Designing a minibinder against an archaeal nucleotidyltransferase

The target is an archaeal nucleotidyltransferase, possibly a single domain of it: MDLPQILSTIQKLDKKKKIKFIVLFGSCVTGNTHPLSDIDMAIYYDAKRNDCFDFQLHVLGSLPENVDVKIFQHLPTLLQNEVIQGTILYSKDSAFTTEQFIKVIKSYQSFSRPFNLYLDTAKGDVVGT

The starting binder was a 74-residue miniprotein: MFELLEEIFLEAHDAKSMEAILKRNADKVNDKFFRFLEKAILHAEQSNLSEDDKRTVKAYIKAIHFLGESLMNQ

Computed backbone of the complex, before any changes:
Amino acid sequence: MDLPQILSTIQKLDKKKKIKFIVLFGSCVTGNTHPLSDIDMAIYYDAKRNDCFDFQLHVLGSLPENVDVKIFQHLPTLLQNEVIQGTILYSKDSAFTTEQFIKVIKSYQSFSRPFNLYLDTAKGDVVGT
Amino acid sequence: MFELLEEIFLEAHDAKSMEAILKRNADKVNDKFFRFLEKAILHAEQSNLSEDDKRTVKAYIKAIHFLGESLMNQ
Repeated sequence: MDLPQILSTIQKLDKKKKIKFIVLFGSCVTGNTHPLSDIDMAIYYDAKRNDCFDFQLHVLGSLPENVDVKIFQHLPTLLQNEVIQGTILYSKDSAFTTEQFIKVIKSYQSFSRPFNLYLDTAKGDVVGT
Repeated sequence: MFELLEEIFLEAHDAKSMEAILKRNADKVNDKFFRFLEKAILHAEQSNLSEDDKRTVKAYIKAIHFLGESLMNQ
């Protein structure tokens, strides 16, 4: 089952249209060498926790064993931070998806420090010339 | 292009403000800008920043890229 088929399967299971975004992350994106983790996906499913769990189980039961699916809004912040490094495969509302990503970025204390450090480094290196 | 990225880093604090900056700079939000963002991600990856700082900067640049492409394709 290829990536388009996986996405189609997930979308067909979303009868009530509650998916806000889907992100491909983990070994497929970061170059992890673990041989059994081919495809990791995080889904933002706009429902109560029990419905999210039921949806996750239905999705996992309909996909090959090498595909893992997580519910984004229920992940610990550290794992959410890994997810936002990945590739957005679907977004119902681009502003919503962007806002969720910014919230994860901001979940660490002062987020302005990394930006200022990068800008100082970039001025020293000729980025954008 | 660096000036637009710098403006977003310093002034955008949520999706709404990021969208506003991109919209008022729509003439600069094009394929050339997106290629620049891709290069900026690689540059940040190769920088002296801590791994956590690299992750934060790259994620923010990716969010800019995503929102900018979404707006251009409306």

All structures and shifts in binding described here came from prediction, not experiment.

The first variant combined Ser47Glu and Tyr60Ser. The binder's loop residue Ser47 only grazed target Thr121, while Tyr60, in helix 4, rested on target Ile102, Ile105 and Phe115. Predicted binding was weaker, so the starting design remained the incumbent, or best so far. Glu47 reached target Tyr118 and hydrogen-bonded to Thr121, but sat near the like charge of Asp125. Ser60 touched only target Phe111. Either repulsion or the loss of a large ring from a hydrophobic patch could have been responsible.

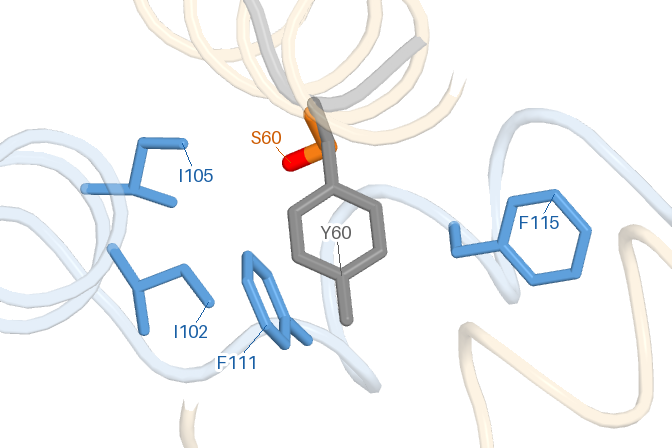
Tyr60Ser beside target Ile102, Ile105, Phe111 and Phe115, with the old side chain gray, the new one orange and target residues blue. Only one of the repeated predictions is pictured each time, with dashes for its possible hydrogen bonds; the description keeps to bonds found in a majority of the models.

Next came Ala63Leu and Leu67Met, both in helix 4. Ala63 had hardly reached target Thr98, and Leu67 lay against Ser94 and Thr98. The pair came out ahead in the prediction and became the incumbent. Leu63 packed against target Thr98 and Phe101, and Met67 against Ala95 and Thr98. Leucine plausibly filled space that alanine had left empty, though the two changes were not tested separately.

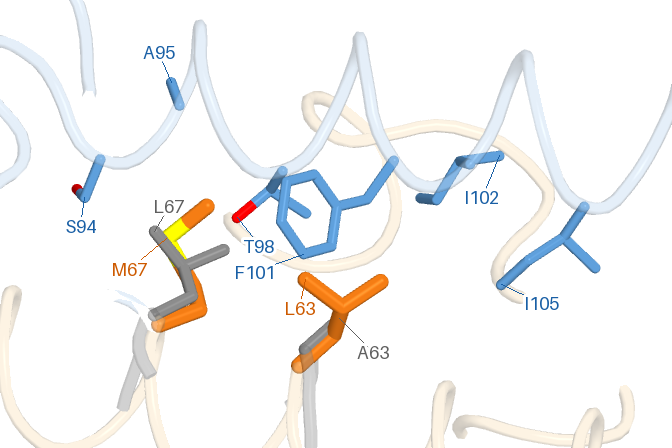
Ala63Leu and Leu67Met near target Ser94, Ala95, Thr98 and Phe101.

Phe36Met and Lys62Phe involved a helix 3 ring that leaned on target Val127 and a helix 4 lysine that brushed target Gln85. Together they were predicted to destabilize the complex and were dropped. Neither new side chain held a lasting contact, and the binder's Phe2 lost its packing on target Lys123, so the variant apparently gave up contact for nothing in return.

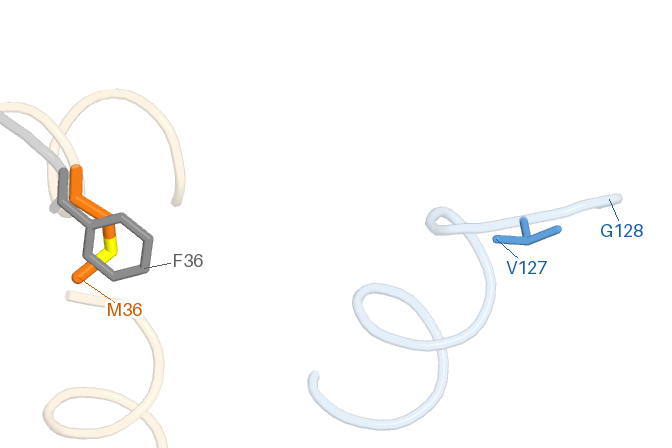
Phe36Met near target Val127 and Gly128.

The following variant paired Phe9Met with Tyr60Phe. Phe9, in helix 1, sat against target Phe115, Tyr118 and Leu119, and Tyr60 now touched Ile102, Phe111 and Phe115. Predicted binding was stronger, and both changes joined the incumbent. Met9 kept the same partners, while Phe60 lay against target Phe111 and Phe115. A flexible methionine may have fitted better, or shedding the hydroxyl may have suited the nonpolar surroundings. The contacts alone did not explain the gain, and the binder's His43 even lost its hydrogen bond to target Tyr118.

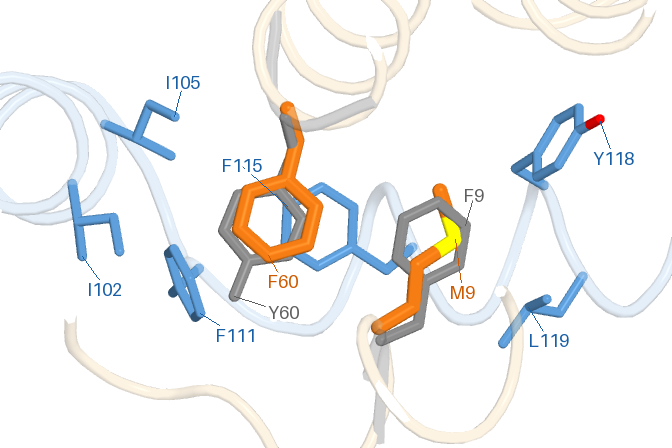
Phe9Met and Tyr60Phe with target Phe111, Phe115, Tyr118 and Leu119.

His13Lys altered a loop residue that made a backbone hydrogen bond to target Lys106. The prediction was essentially unchanged, and the incumbent stayed. Lys13 kept that bond and added one to target Ser112, perhaps too exposed to water to be worth much.

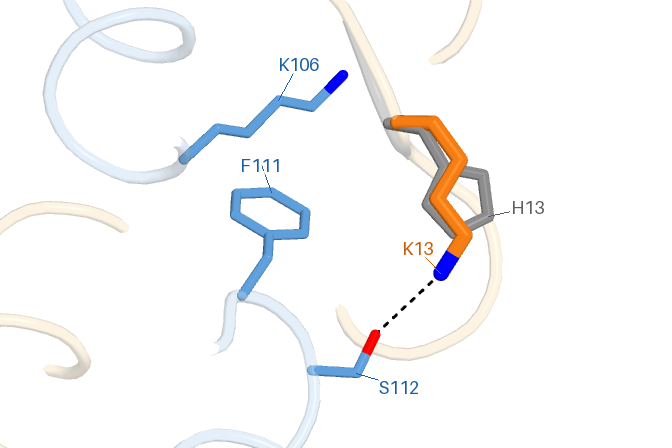
His13Lys near target Lys106, Phe111 and Ser112.

Arg55Tyr replaced a helix 4 arginine that lay against target Gln85. This variant came out behind in the prediction and was set aside. Tyr55 touched more of the target, reaching Asn81 and Tyr108 as well as Gln85. A rigid, neutral ring may have suited this largely polar edge less well than a flexible, positive side chain.

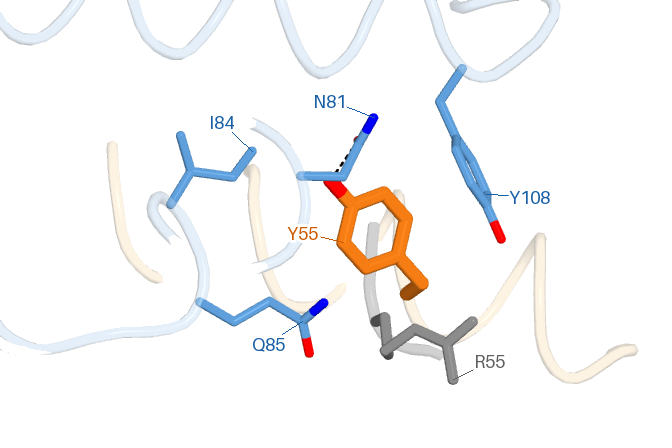
Arg55Tyr with target Asn81, Ile84, Gln85 and Tyr108.

His13Asp returned to the loop position whose backbone bonded to target Lys106. It came out level with the incumbent in the prediction and was not kept. The bond survived again. Since opposite charges gave the same result, the backbone probably mattered more here than the side chain.

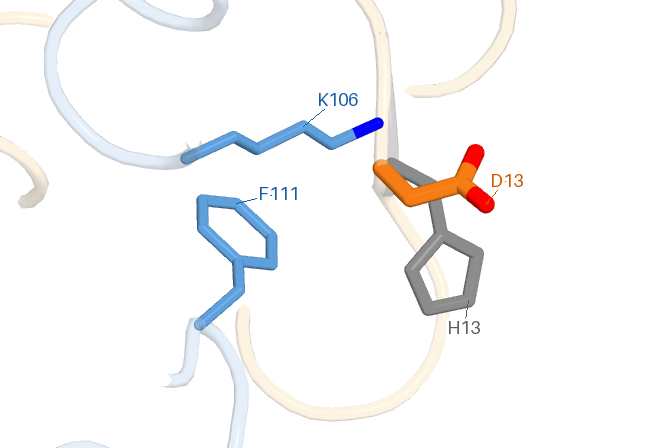
His13Asp beside target Lys106 and Phe111.

Arg55Lys put a different side chain in place of the arginine on target Gln85. Predicted binding stayed about the same, so arginine was retained. Lys55 made the same contact, consistent with either long, positive residue serving here.

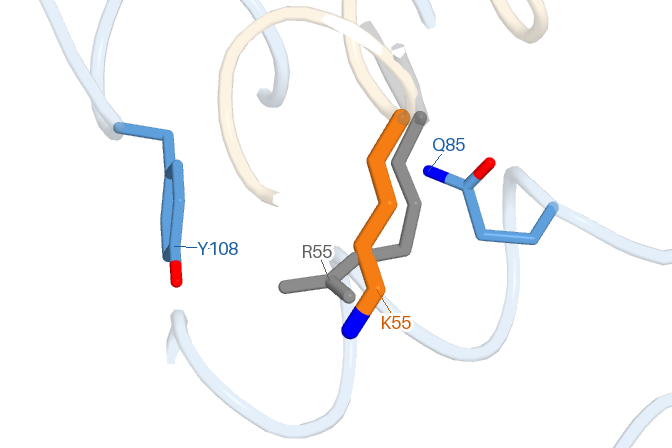
Arg55Lys near target Gln85 and Tyr108.

Phe2Val and Phe36Arg were then tried together. Phe2, at the start of helix 1, covered target Leu119, Ala122 and Lys123, and Phe36 rested on Val127. The variant was predicted to destabilize the complex and went no further. Neither replacement kept a steady hold on the target, and the salt bridge from binder Glu6 to target Lys123 disappeared, although binder His43 regained its bond to Tyr118. Removing the rings likely loosened this end of the interface.

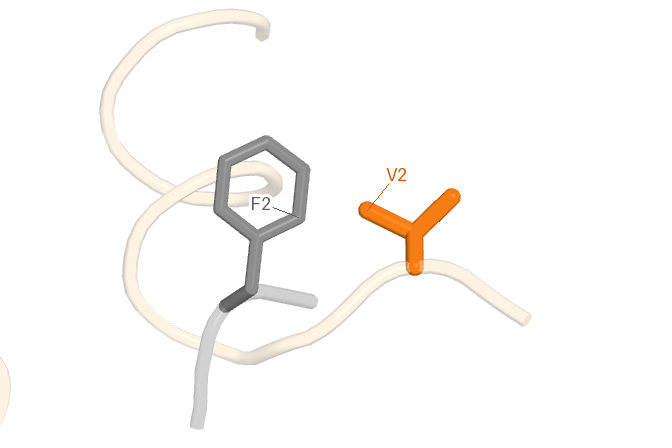
Phe2Val, with the old binder overlaid on the new pose and no target residue near enough to draw.

Glu6Leu came with Phe66Ile. Glu6, in helix 1, touched target Leu119 and formed the salt bridge with Lys123, while Phe66, in helix 4, spread across Ile88, Ser91, Ser94 and Thr97. Predicted binding was much weaker, and the pair was discarded. The binder could not be placed reliably, leaving no new contacts to read. Losing the charge pair or trading a broad ring for a shorter, branched side chain were both plausible causes.

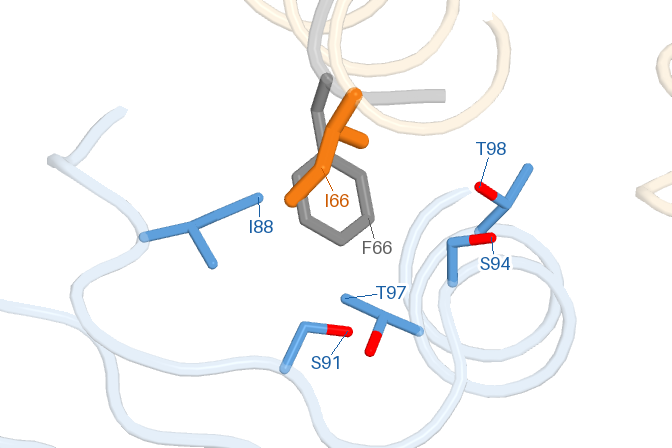
Phe66Ile with target Ile88, Ser91, Ser94, Thr97 and Thr98.

Phe66Ile appeared again, this time with Ala15Leu. Besides the ring on the patch around target Ile88, this replaced a helix 2 alanine tucked against target Ala95, Thr98 and Glu99, with a backbone hydrogen bond to Glu99. The variant came out far behind in the prediction and was rejected, again without a trustworthy pose. The shared Phe66Ile was a natural suspect, but leucine could also have crowded the snug site at position 15.

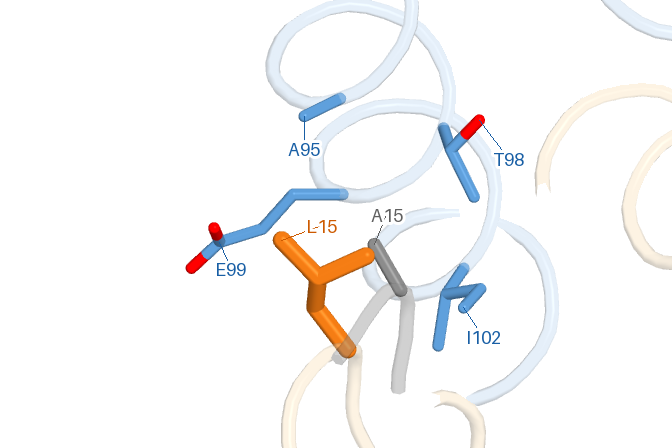
Ala15Leu near target Ala95, Thr98, Glu99 and Ile102.

Ala12Leu and Leu49Val changed two loops. Ala12 skimmed target Phe111, and Leu49 lay on Tyr118. They were predicted to destabilize the complex substantially, and the incumbent stood. Leu12 packed against target Phe111, and Val49 shifted to Leu117. Binder Met9, Leu10 and Thr56 lost contact with target Tyr118, Leu119 and Phe115, respectively. Although other contacts formed, this suggested that the central packing had been disturbed.

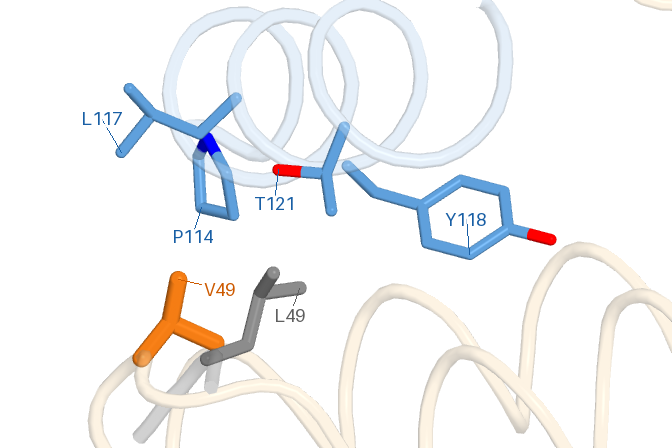
Leu49Val among target Pro114, Leu117, Tyr118 and Thr121.

His13Tyr was combined with Met72Lys. His13 had its backbone bond to target Lys106, whereas Met72, near the end of helix 4, had no persistent target contact. Predicted binding was weaker, and neither change was kept. Tyr13 preserved the bond, and Lys72 stayed clear of the target. Binder Asp14 moved near the like charge of target Glu99 and binder His43 bonded to Tyr118, but the contacts gave no clear explanation.

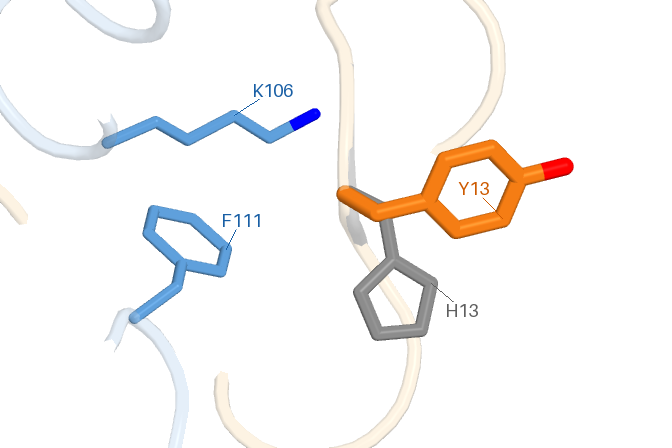
His13Tyr beside target Lys106 and Phe111.

Ala12Gln and Ser70Asp replaced small residues with only glancing contacts, Ala12 with target Phe111 and Ser70, in helix 4, with Ser94. This pair came out far behind in the prediction and was dropped. Gln12 found no steady partner, while Asp70 packed against target Ser94 and hydrogen-bonded to it. Possibly the loop had little room for glutamine, or partly burying the aspartate cost more than its bond repaid.

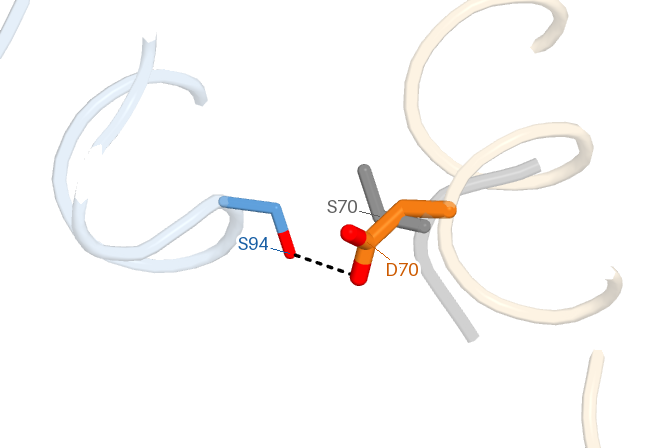
Ser70Asp next to target Ser94.

Ala59Val enlarged a helix 4 residue that was just within reach of target Ile84 and Gln85. It was predicted to stabilize the complex and was carried into the incumbent. Val59 packed against both and against target Ile105. The extra methyl groups probably filled a small hydrophobic gap, and the gain came even though binder Asp14 now sat near target Glu99.

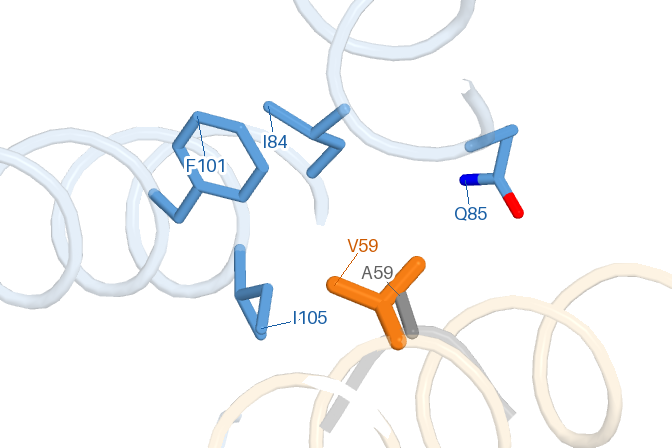
Ala59Val with target Ile84, Gln85, Phe101 and Ile105.

Leu63Lys was applied to the leucine lying against target Thr98 and Phe101. Predicted binding was far weaker, so leucine stayed. No dependable pose emerged, most likely because a charged amine was costly to bury in this nonpolar site.

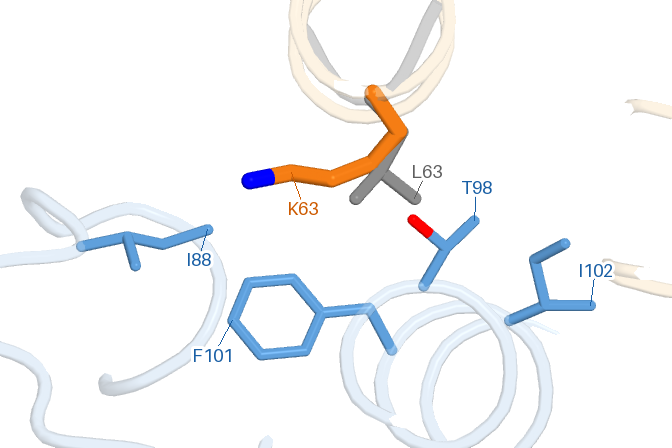
Leu63Lys among target Ile88, Thr98, Phe101 and Ile102.

Glu6Ile and Leu63Gln followed. Glu6 had touched target Leu119 and paired with Lys123, and Leu63 had rested on Thr98 and Phe101. The variant was predicted to destabilize the complex severely and was rejected. Ile6 kept the Leu119 contact but could form no salt bridge. Gln63 kept both neighbors and hydrogen-bonded to target Thr98. A buried amide may have been unfavorable for much the same reason as lysine, though the lost bridge could have contributed.

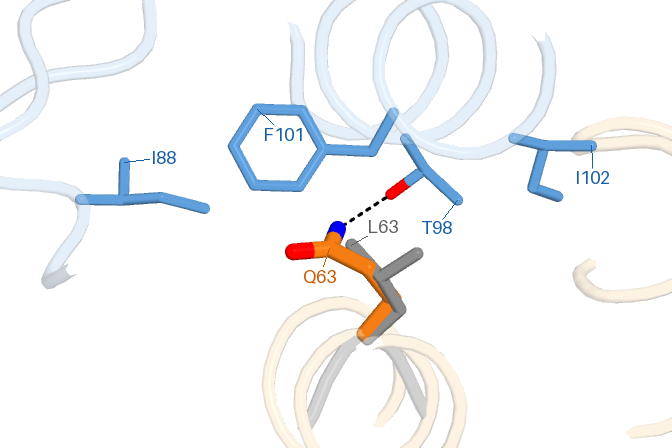
Leu63Gln among target Ile88, Thr98, Phe101 and Ile102.

Ala12Lys and Arg55His revisited the alanine at the edge of target Phe111 and the arginine on target Gln85. The pair came out well behind in the prediction and was not adopted. Lys12 merely brushed target Lys106. His55 hydrogen-bonded to target Asn81 and Gln85 and packed against them and Ile84. As with tyrosine, a ring at 55 added contacts in a variant that fared worse, but every larger residue tried at 12 had also come with a large loss, so the blame could not be assigned.

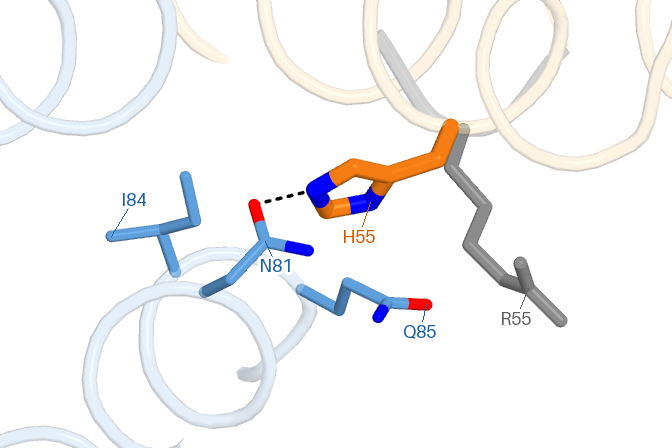
Arg55His with target Asn81, Ile84 and Gln85.

Phe2Ile and Met9Tyr both fell in helix 1, where Phe2 covered target Leu119, Ala122 and Lys123, and Met9 met Phe115, Tyr118 and Leu119. Predicted binding was much weaker, and the incumbent held. Ile2 only grazed the ring's former partners. Tyr9 left target Tyr118 and Leu119, lying against Ser112, Phe115 and Asn116 and hydrogen-bonding to the Ser112 backbone. Binder Asp53 also lost its hydrogen bond to target Gln109 and its salt bridge to Arg113. Thinner packing at 2 and a hydroxyl drawn toward polar partners may have shifted the binder.

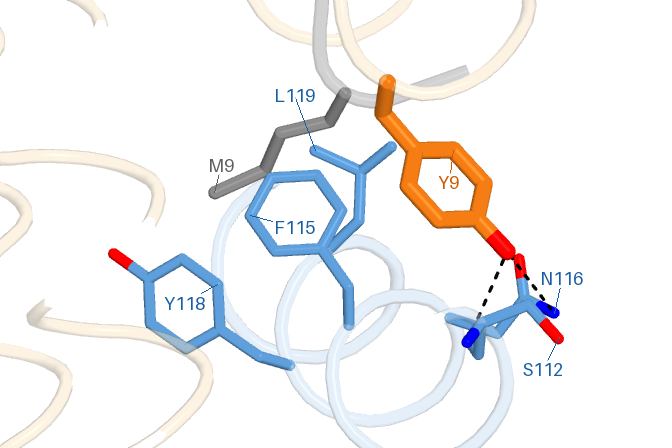
Met9Tyr near target Ser112, Phe115, Asn116, Tyr118 and Leu119.

The best design overall carried Phe9Met, Ala59Val, Tyr60Phe, Ala63Leu and Leu67Met. It came out far ahead of the start in the prediction, with a confidently modelled interface.

Its sequence was: MFELLEEIMLEAHDAKSMEAILKRNADKVNDKFFRFLEKAILHAEQSNLSEDDKRTVKVFIKLIHFMGESLMNQ

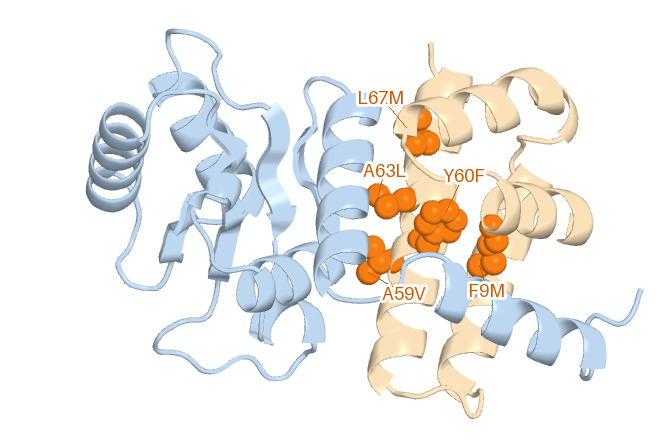
The final complex, with the target pale blue, the binder pale orange and side chains that differ from the start as orange spheres.

For this target, the predictions favored well-fitted nonpolar side chains along binder helix 4. The clearest evidence was for valine at 59, against target Ile84 and Ile105, and leucine at 63, against Thr98 and Phe101. Changes made in pairs also supported phenylalanine at 60 on target Phe111 and Phe115, phenylalanine at 66 near Ile88, and methionine at 67 on Ser94 and Thr98. In helix 1, again judging from pairs, they favored a ring at 2 and methionine at 9 around target Leu119, with Glu6 bridging to Lys123. Binder His43, Ala44, Leu49 and Val57 surrounded target Tyr118, and Asp53 paired with Arg113, though none was tested alone.

At the edges, the predictions accepted arginine or lysine at binder position 55, and histidine, lysine or aspartate at 13. They disfavored a charge at 63 and tyrosine at 55 and, less certainly, glutamine at 63, larger residues at 12 or 15, and removal of the rings at 2, 36, 60 or 66. Extra hydrogen bonds alone were a poor guide, whereas filling a small nonpolar gap while preserving the surrounding packing was the move the predictions most clearly favored.